Mutating a nanobody against a Chryseobacterium sorting domain

The binder covers a patch of strands and adjoining loops on a secretion system C-terminal sorting domain-containing protein from Chryseobacterium. Aromatic side chains and a threonine lie on the strands, with lysines beside them, while the loops present an arginine, glutamates and exposed backbone.

Target sequence: MAIDDLTWTCYSTLGVNESTKSVQLPIYPNPIKNSEYLYLNKKVNEILIYNSEGRLIKKSNLKSNSILINDLLKGMYFLKTENTTQKFIVN

Starting nanobody: QVQLVESGGALVQPGGSLRLSCAASGFTLGDNIVRWYRQAPGKEREWVAGMFVKDGLTSYEDSVKGRFTISRDDARNTVYLQMNSLKPEDTAVYYCNVGDDEEYWGQGTQVTVSS

Here is the predicted structure of the unmutated complex.
């Protein structure tokens, strides 16, 4: 039998070979401490940081793949770019 | 020409439910964060919930978490606030708000939770 179930089992059991979740832009480190840079995987034209209430607290208009996290209270924040929004934690 | 209109406020008994709408005209909600605020008489306006419309990410104030849910309808350019298990302390005028540098506010819709 030239056809066996190995390929089927791998795909159906794991579901990993298909990148069904490829949407999120990785940001690192997360969590992050103050006085550290938060990095993205590509340069972007604008980075916006929002607090947990959705109020803008920091904006960078310089084309960059990073932003300095400084003077933020511990807690949850959002990083928004032109294409994506992601949560991160300051601790 | 830019306008936000809240609707759906009503008088309801404790434990009841309401769905508020925030409809936008003159601009598309799709790239905005939509925020819900409420203000009871004699009190400062307080944040209730928010949604980054494009990504669907939401956040809620602790006292409404699990009871209130934001959703969107892109075809109607509208965001909803589903309010369940309503309590008398939820009584307020509810406002939607969008924008960062240039903000827009609706005129508000009255929610009254009373026996």
């Amino acid at each position: 039998m030239a056809i066996d179930d190995l390929t089927w089992t791998c795909y159906s059991t794991l579901g990993v070979n298909e990148s069904t979740k490829s949407v999120q832009l990785p940001i690192y480190p997360n969590p992050i401490k103050n006085s550290e840079y938060l990095y993205l995987n590509k340069k972007v034209n604008e980075i916006l940081i929002y607090n947990s209430e959705g109020r803008l607290i920091k904006k960078s208009n310089l084309k960059s793949n990073s932003i300095l996290i400084n003077d933020l209270l511990k807690g949850m924040y959002f990083l928004k770019t032109e294409n994506t929004t992601q949560k991160f934690i300051v601790n | 020409q830019v306008q936000l209109v809240e609707s759906g406020g009503a008088l309801v008994q404790p434990g009841g439910s309401l769905r508020l709408s925030c409809a936008a005209s003159g601009f598309t909600l799709g790239d905005n964060i939509v925020r819900w605020y409420r203000q009871a008489p004699g009190k400062e306006r307080e944040w209730v919930a928010g949604m980054f419309v494009k990504d669907g990410l939401t956040s809620y104030e602790d006292s409404v978490k699990g009871r209130f849910t934001i959703s969107r309808d892109d075809a109607r350019n509208t965001v909803y606030l589903q309010m369940n298990s309503l309590k008398p302390e939820d009584t307020a005028v509810y406002y939607c708000n969008v924008g960062d540098d240039e903000e827009y506010w609706g005129q508000g819709t009255q929610v009254t939770v009373s026996s």

Numbering runs sequentially along each chain, without an antibody scheme. All structures and binding outcomes here are computed, not measured. Each design mutates the incumbent, the best binder so far, and is compared with it. Residues belong to the binder unless assigned to the target.

1. Arg35Lys/Asp55Gly alters two loops. Arg35, in CDR1, hydrogen-bonds to the backbone of target Gly54 and lies against target Arg55; Asp55, in CDR2, hydrogen-bonds to and rests on target Thr85. Under this variant, interaction is predicted to be strongly disfavoured. No reliable pose emerges, so lost hydrogen bonds are only a possible cause.

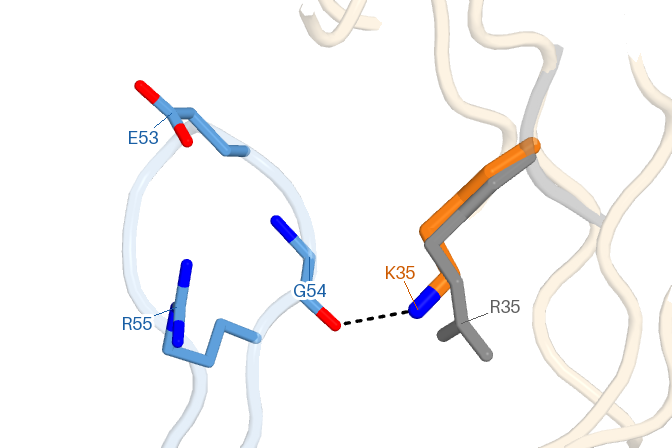
Arg35Lys near target Glu53, Gly54 and Arg55, with the old side chain gray, the new orange and target residues blue. These views use one predicted model apiece and draw its polar contacts as dashes; the text counts only contacts that most of the models share.

2. Asp55Tyr/Leu57Gln changes Asp55, beside target Thr85, and its CDR2 neighbour Leu57, which contacts target Phe78 and Thr85. Predicted binding is sharply down against the incumbent. The complex cannot be modelled with confidence; added bulk at 55 or polarity against an aromatic ring could be responsible.

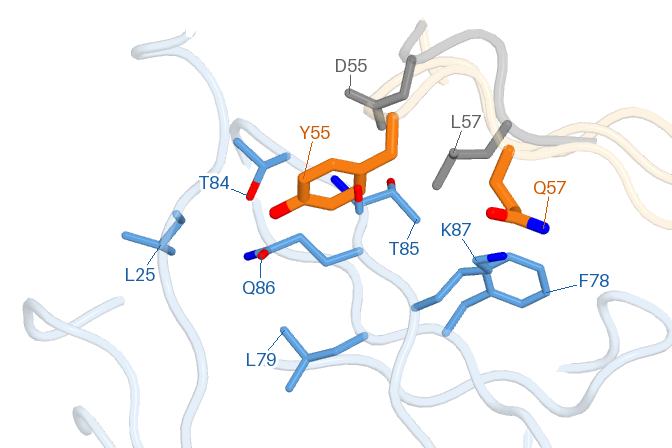
Asp55Tyr/Leu57Gln overlaid on the earlier pose, near target Phe78, Thr84 and Thr85.

3. Ile33Val shortens a CDR1 side chain that rests on target Tyr50. In models of the complex, this variant binds far more favorably and becomes the incumbent. Val33 touches target Tyr50 and Gly54, while Arg35 gains contact with target Gly54 and Asp100 with target Leu56. Removing one carbon probably lets the surfaces settle closer.

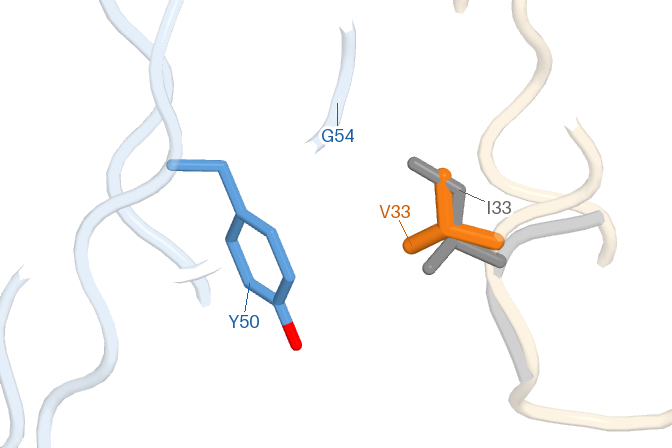
Ile33Val beside target Tyr50 and Gly54.

4. Asp55Tyr alone replaces the hydrogen-bond partner of target Thr85 with a large ring. Predicted affinity falls steeply. Tyr55 touches target Tyr11, Asn83, Thr84 and Thr85 and hydrogen-bonds to the backbone of target Asn83 and Thr84, but Ser59 leaves target Phe78. The ring may displace CDR2: extra contacts need not mean a better fit.

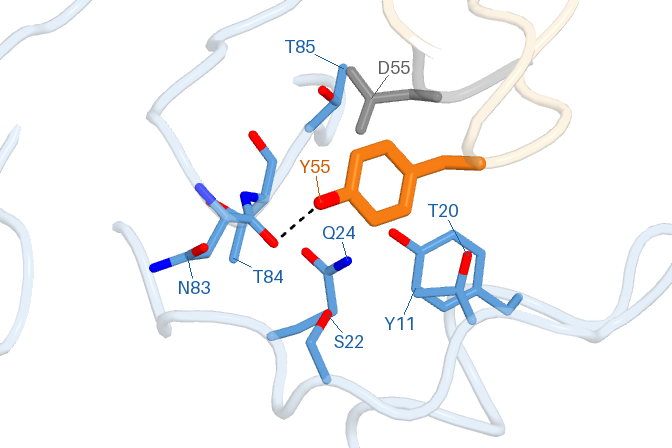
Asp55Tyr among target Tyr11, Asn83, Thr84 and Thr85.

5. Val33Leu/Phe52Tyr enlarges Val33, which touches target Tyr50 and Gly54, and CDR2's Phe52, which sits among target Tyr50, Phe78, Lys80 and Thr85. The takeaway is that predicted binding deteriorates greatly. No dependable arrangement is found. Both residues meet the same target tyrosine, so crowding is plausible.

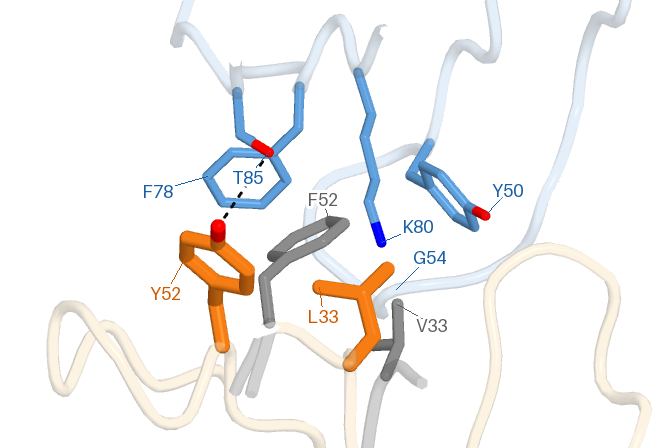
Val33Leu/Phe52Tyr with target Tyr50, Gly54, Phe78, Lys80 and Thr85.

6. Asn32Ser/Val33Ile changes Asn32, which has no lasting target contact, and restores isoleucine where valine meets target Tyr50 and Gly54. Interaction is expected to be disfavoured. Ser32 also makes no lasting contact, Ile33 keeps only target Tyr50, and Asp31 loses its backbone hydrogen bond to target Lys80. Design 3 suggests that isoleucine is the cause.

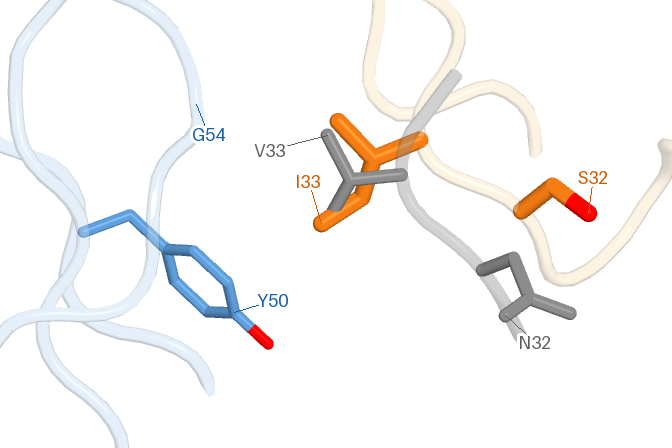
Asn32Ser/Val33Ile near target Tyr50 and Gly54.

7. Asp31Tyr/Asp55Asn removes two acids: CDR1's Asp31, with its backbone hydrogen bond to target Lys80, and Asp55, bonded to target Thr85. Computed binding is far down. Both replacements only graze those partners, and Arg35 loses its packing against target Gly54. The interface appears to loosen, though the mutations' shares cannot be separated.

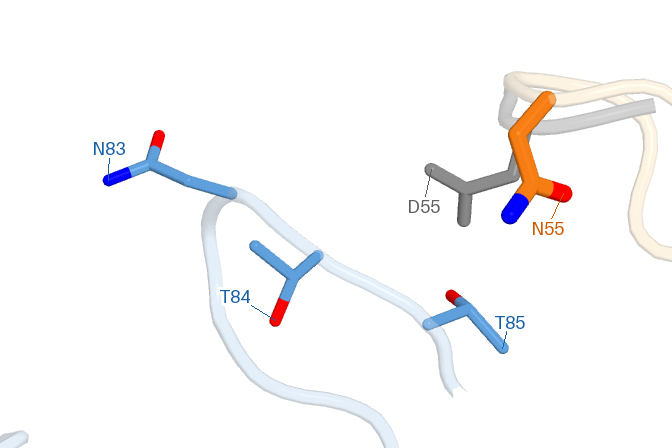
Asp55Asn beside target Asn83, Thr84 and Thr85.

8. Ser59Asn changes a CDR2 residue that hydrogen-bonds to the backbone of target Ser52 and touches target Phe78. In the models, the variant binds about as favorably as the incumbent, which stays. Asn59 keeps the hydrogen bond and trades target Phe78 for Met76, apparently an even exchange.

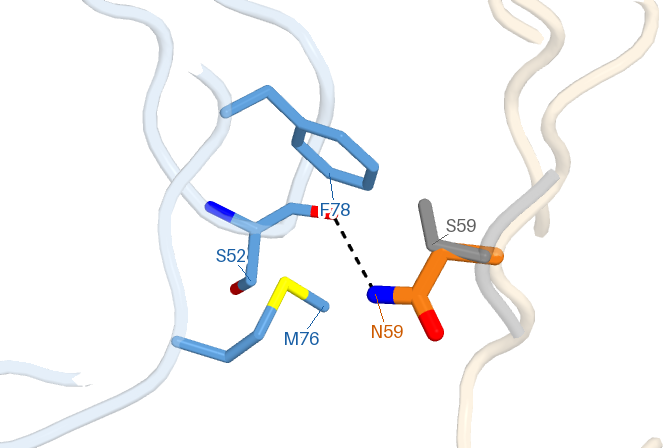
Ser59Asn with target Ser52, Met76 and Phe78.

9. Phe52Trp/Asn97Arg enlarges the ring among target Tyr50, Phe78, Lys80 and Thr85, and replaces CDR3's Asn97, which only brushes target Arg55 in the incumbent. Predicted affinity drops heavily. The binder's placement is uncertain. Tryptophan may be too large, or the new arginine may repel target Arg55.

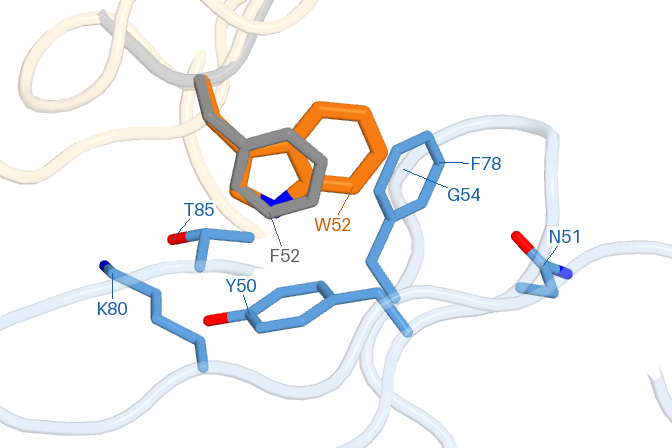
Phe52Trp overlaid on the earlier pose, near target Tyr50, Phe78, Lys80 and Thr85.

10. Asp55Leu substitutes a nonpolar side chain of similar shape for the one bonded to target Thr85. The upshot is a large deterioration in predicted binding. Leu55 lies against target Thr84 and Thr85 without hydrogen bonding. With design 4, this suggests that hydrophobic bulk suits this polar spot poorly.

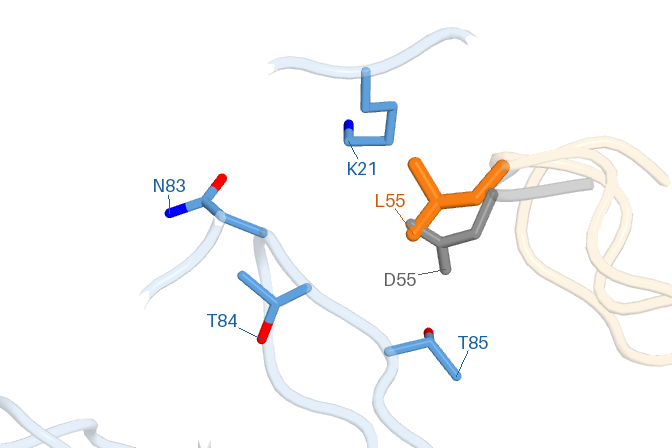
Asp55Leu near target Asn83, Thr84 and Thr85.

11. Val33Ala/Arg35Tyr trims the valine on target Tyr50 and Gly54 and replaces the arginine bonded to target Gly54, close to target Arg55. Interaction is predicted to be heavily disfavoured. No trustworthy pose results. Alanine may leave a gap, or tyrosine may miss the backbone bond; removing the like-charge pairing does not rescue this combination.

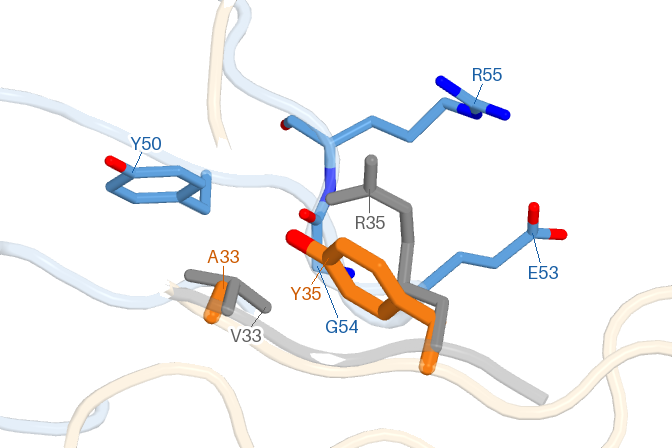
Val33Ala/Arg35Tyr overlaid on the earlier pose, near target Tyr50, Gly54 and Arg55.

12. Asp100His changes a CDR3 residue that hydrogen-bonds to target Tyr50 and contacts both it and target Leu56. Modelled binding is down. His100 keeps the hydrogen bond but leans on target Lys80 instead. Asp31 loses its bond to that lysine and Arg35 its packing on target Gly54, suggesting that the ring disturbs CDR1.

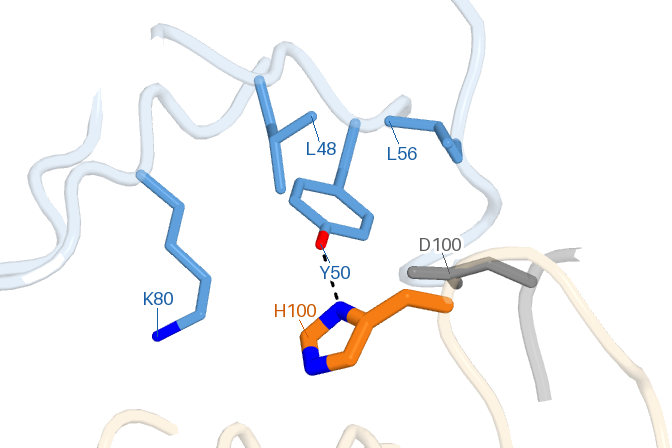
Asp100His among target Tyr50, Leu56 and Lys80.

13. Asp55Asn/Glu103Ile neutralizes the partner of target Thr85 and CDR3's Glu103, which forms a salt bridge with target Arg55. In the models, this variant binds far less favorably. With no convincing pose, the cause remains open, although Asp55Asn also appears in design 7.

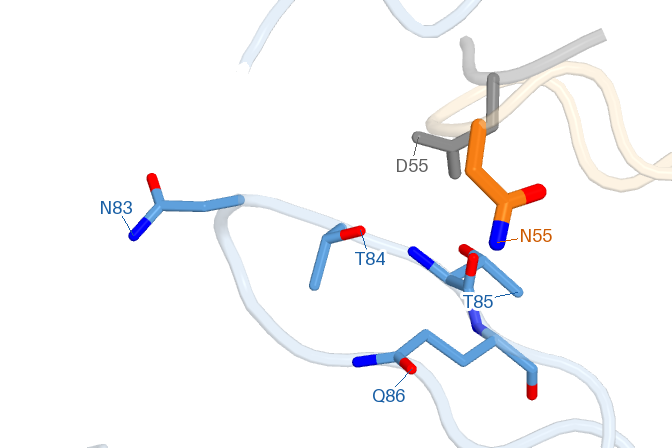
Asp55Asn overlaid on the earlier pose, near target Asn83, Thr84 and Thr85.

14. Glu103Trp puts an aromatic ring in place of the salt bridge to target Arg55. Predicted affinity stays about where it was, and the incumbent remains. Trp103 lies against that arginine, which loses its hydrogen bond with framework Tyr37 but also its proximity to the like-charged Arg35. Cation–aromatic contact and reduced repulsion may offset the losses.

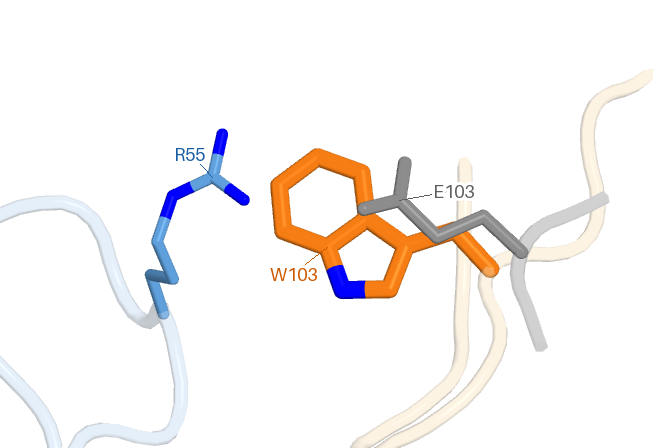
Glu103Trp beside target Arg55.

15. Asp55Ser/Ser59Asn changes the residue bonded to target Thr85 and the one contacting target Ser52 and Phe78. The takeaway is that predicted binding improves, and both mutations join the incumbent. Ser55 only grazes target Thr85, while Asn59 keeps both of serine's contacts. Since Ser59Asn alone is neutral, the gain probably involves Asp55Ser, perhaps because a small polar residue fits more easily; the contacts at these positions do not explain it.

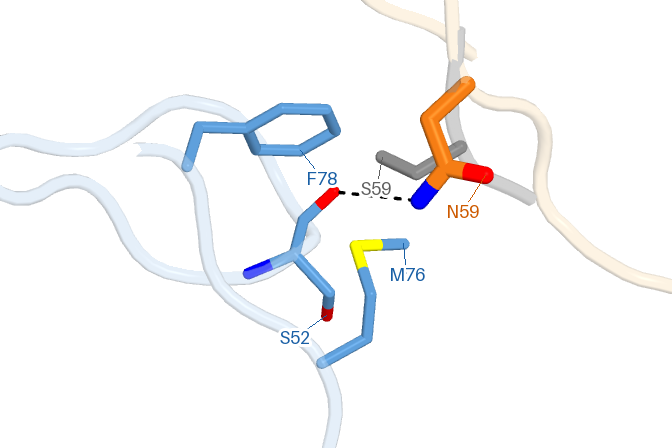
Ser59Asn with target Ser52, Met76 and Phe78.

16. Asp31Tyr replaces a residue that now makes both a backbone hydrogen bond and a salt bridge with target Lys80. Interaction is expected to be disfavoured. Tyr31 retains the backbone bond but has no charge, so the missing salt bridge is the likely cost.

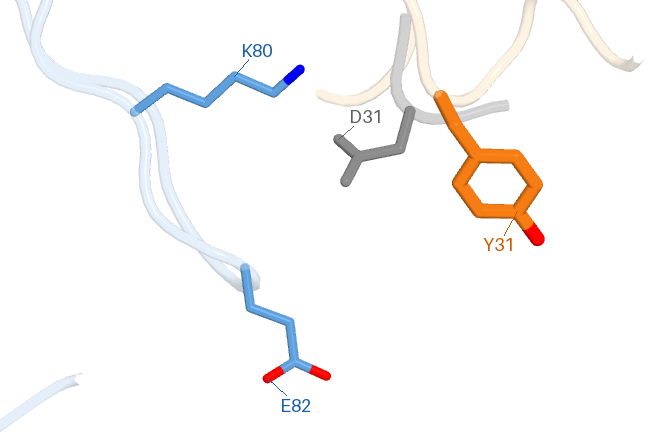
Asp31Tyr near target Lys80 and Glu82.

17. Phe52Leu/Asp100Trp removes the ring among target Tyr50, Phe78, Lys80 and Thr85 and enlarges the residue contacting target Tyr50 and Leu56. Predicted binding is sharply down. The models offer no secure pose. Leucine may underfill its site, or tryptophan may crowd target Tyr50.

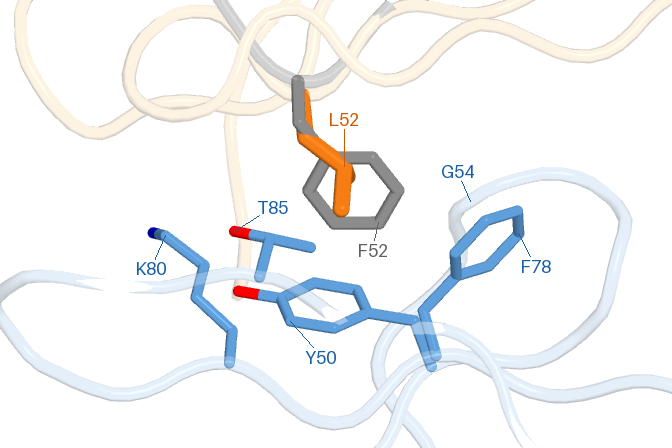
Phe52Leu overlaid on the earlier pose, near target Tyr50, Phe78, Lys80 and Thr85.

18. Asp31Gln/Glu103Gln puts amides in place of the acids paired with target Lys80 and Arg55, respectively. In the models, the variant binds much less favorably. The binder shifts, Gln31 keeps only the backbone bond, and Gln103 has no stable contact. Losing both charge pairs, with no ring to compensate, probably weakens the anchoring.

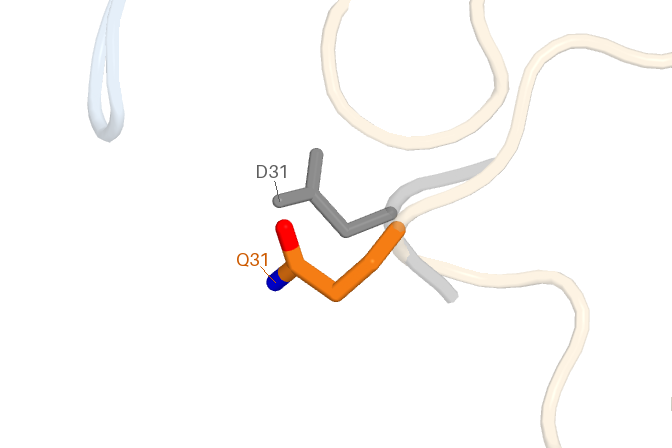
Asp31Gln, with the old binder overlaid on the new pose and no target residue near enough to draw.

19. Leu57Val/Asn59Phe shortens the leucine on target Phe78 and Thr85 and replaces the asparagine that touches target Phe78 and bonds to target Ser52. Predicted affinity rises, and both mutations are kept. Val57 retains its partners; Phe59 gives up the hydrogen bond but covers target Ser52, Glu53, Gly54 and Phe78. Ser55 gains a hydrogen bond to target Thr85, while Asp101 loses a salt bridge with target Lys59. Broader packing plausibly outweighs the losses, though neither mutation is tested alone.

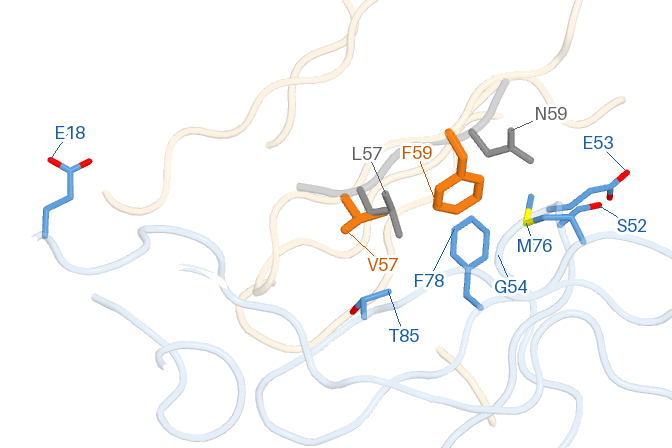
Leu57Val/Asn59Phe with target Ser52, Glu53, Gly54, Phe78 and Thr85.

Design 19 is the best overall. It carries Ile33Val/Asp55Ser/Leu57Val/Ser59Phe relative to the start and is predicted to bind far better, with a confidently modelled interface.

Final nanobody: QVQLVESGGALVQPGGSLRLSCAASGFTLGDNVVRWYRQAPGKEREWVAGMFVKSGVTFYEDSVKGRFTISRDDARNTVYLQMNSLKPEDTAVYYCNVGDDEEYWGQGTQVTVSS

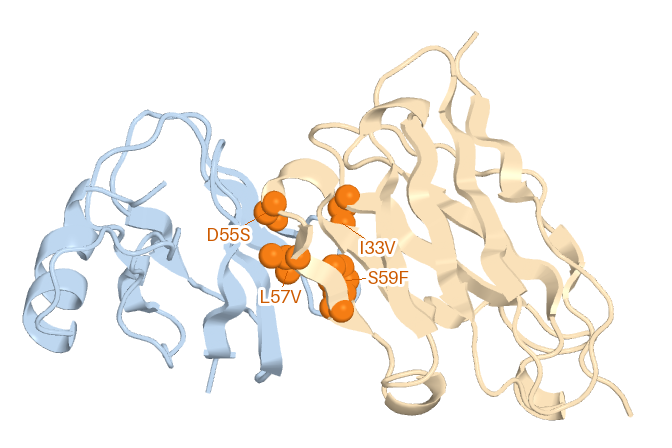
The final complex, with the target pale blue, the binder pale orange and side chains that differ from the start as orange spheres.

The predictions favor closely fitted nonpolar side chains over target Tyr50, Phe78 and Thr85: valine at 33, phenylalanine at 52, and valine at 57 paired with phenylalanine at 59. Every replacement of Phe52 fares badly, though always alongside another mutation. Position 55 does best with a small polar residue, serine in the company tested here.

Around this core, the models favor Asp31 facing target Lys80, Asp100 on target Tyr50, and glutamate or tryptophan at 103 against target Arg55. Arg35, Trp47 and Lys54 hydrogen-bond to the backbone of target Gly54, Glu53 and Glu82, respectively, while Tyr37 and Asn97 bond to target Arg55; none of these binder residues is tested alone. The predictions argue against anything larger than valine at 33, hydrophobic bulk at 55, histidine at 100 and removing the charge at 31.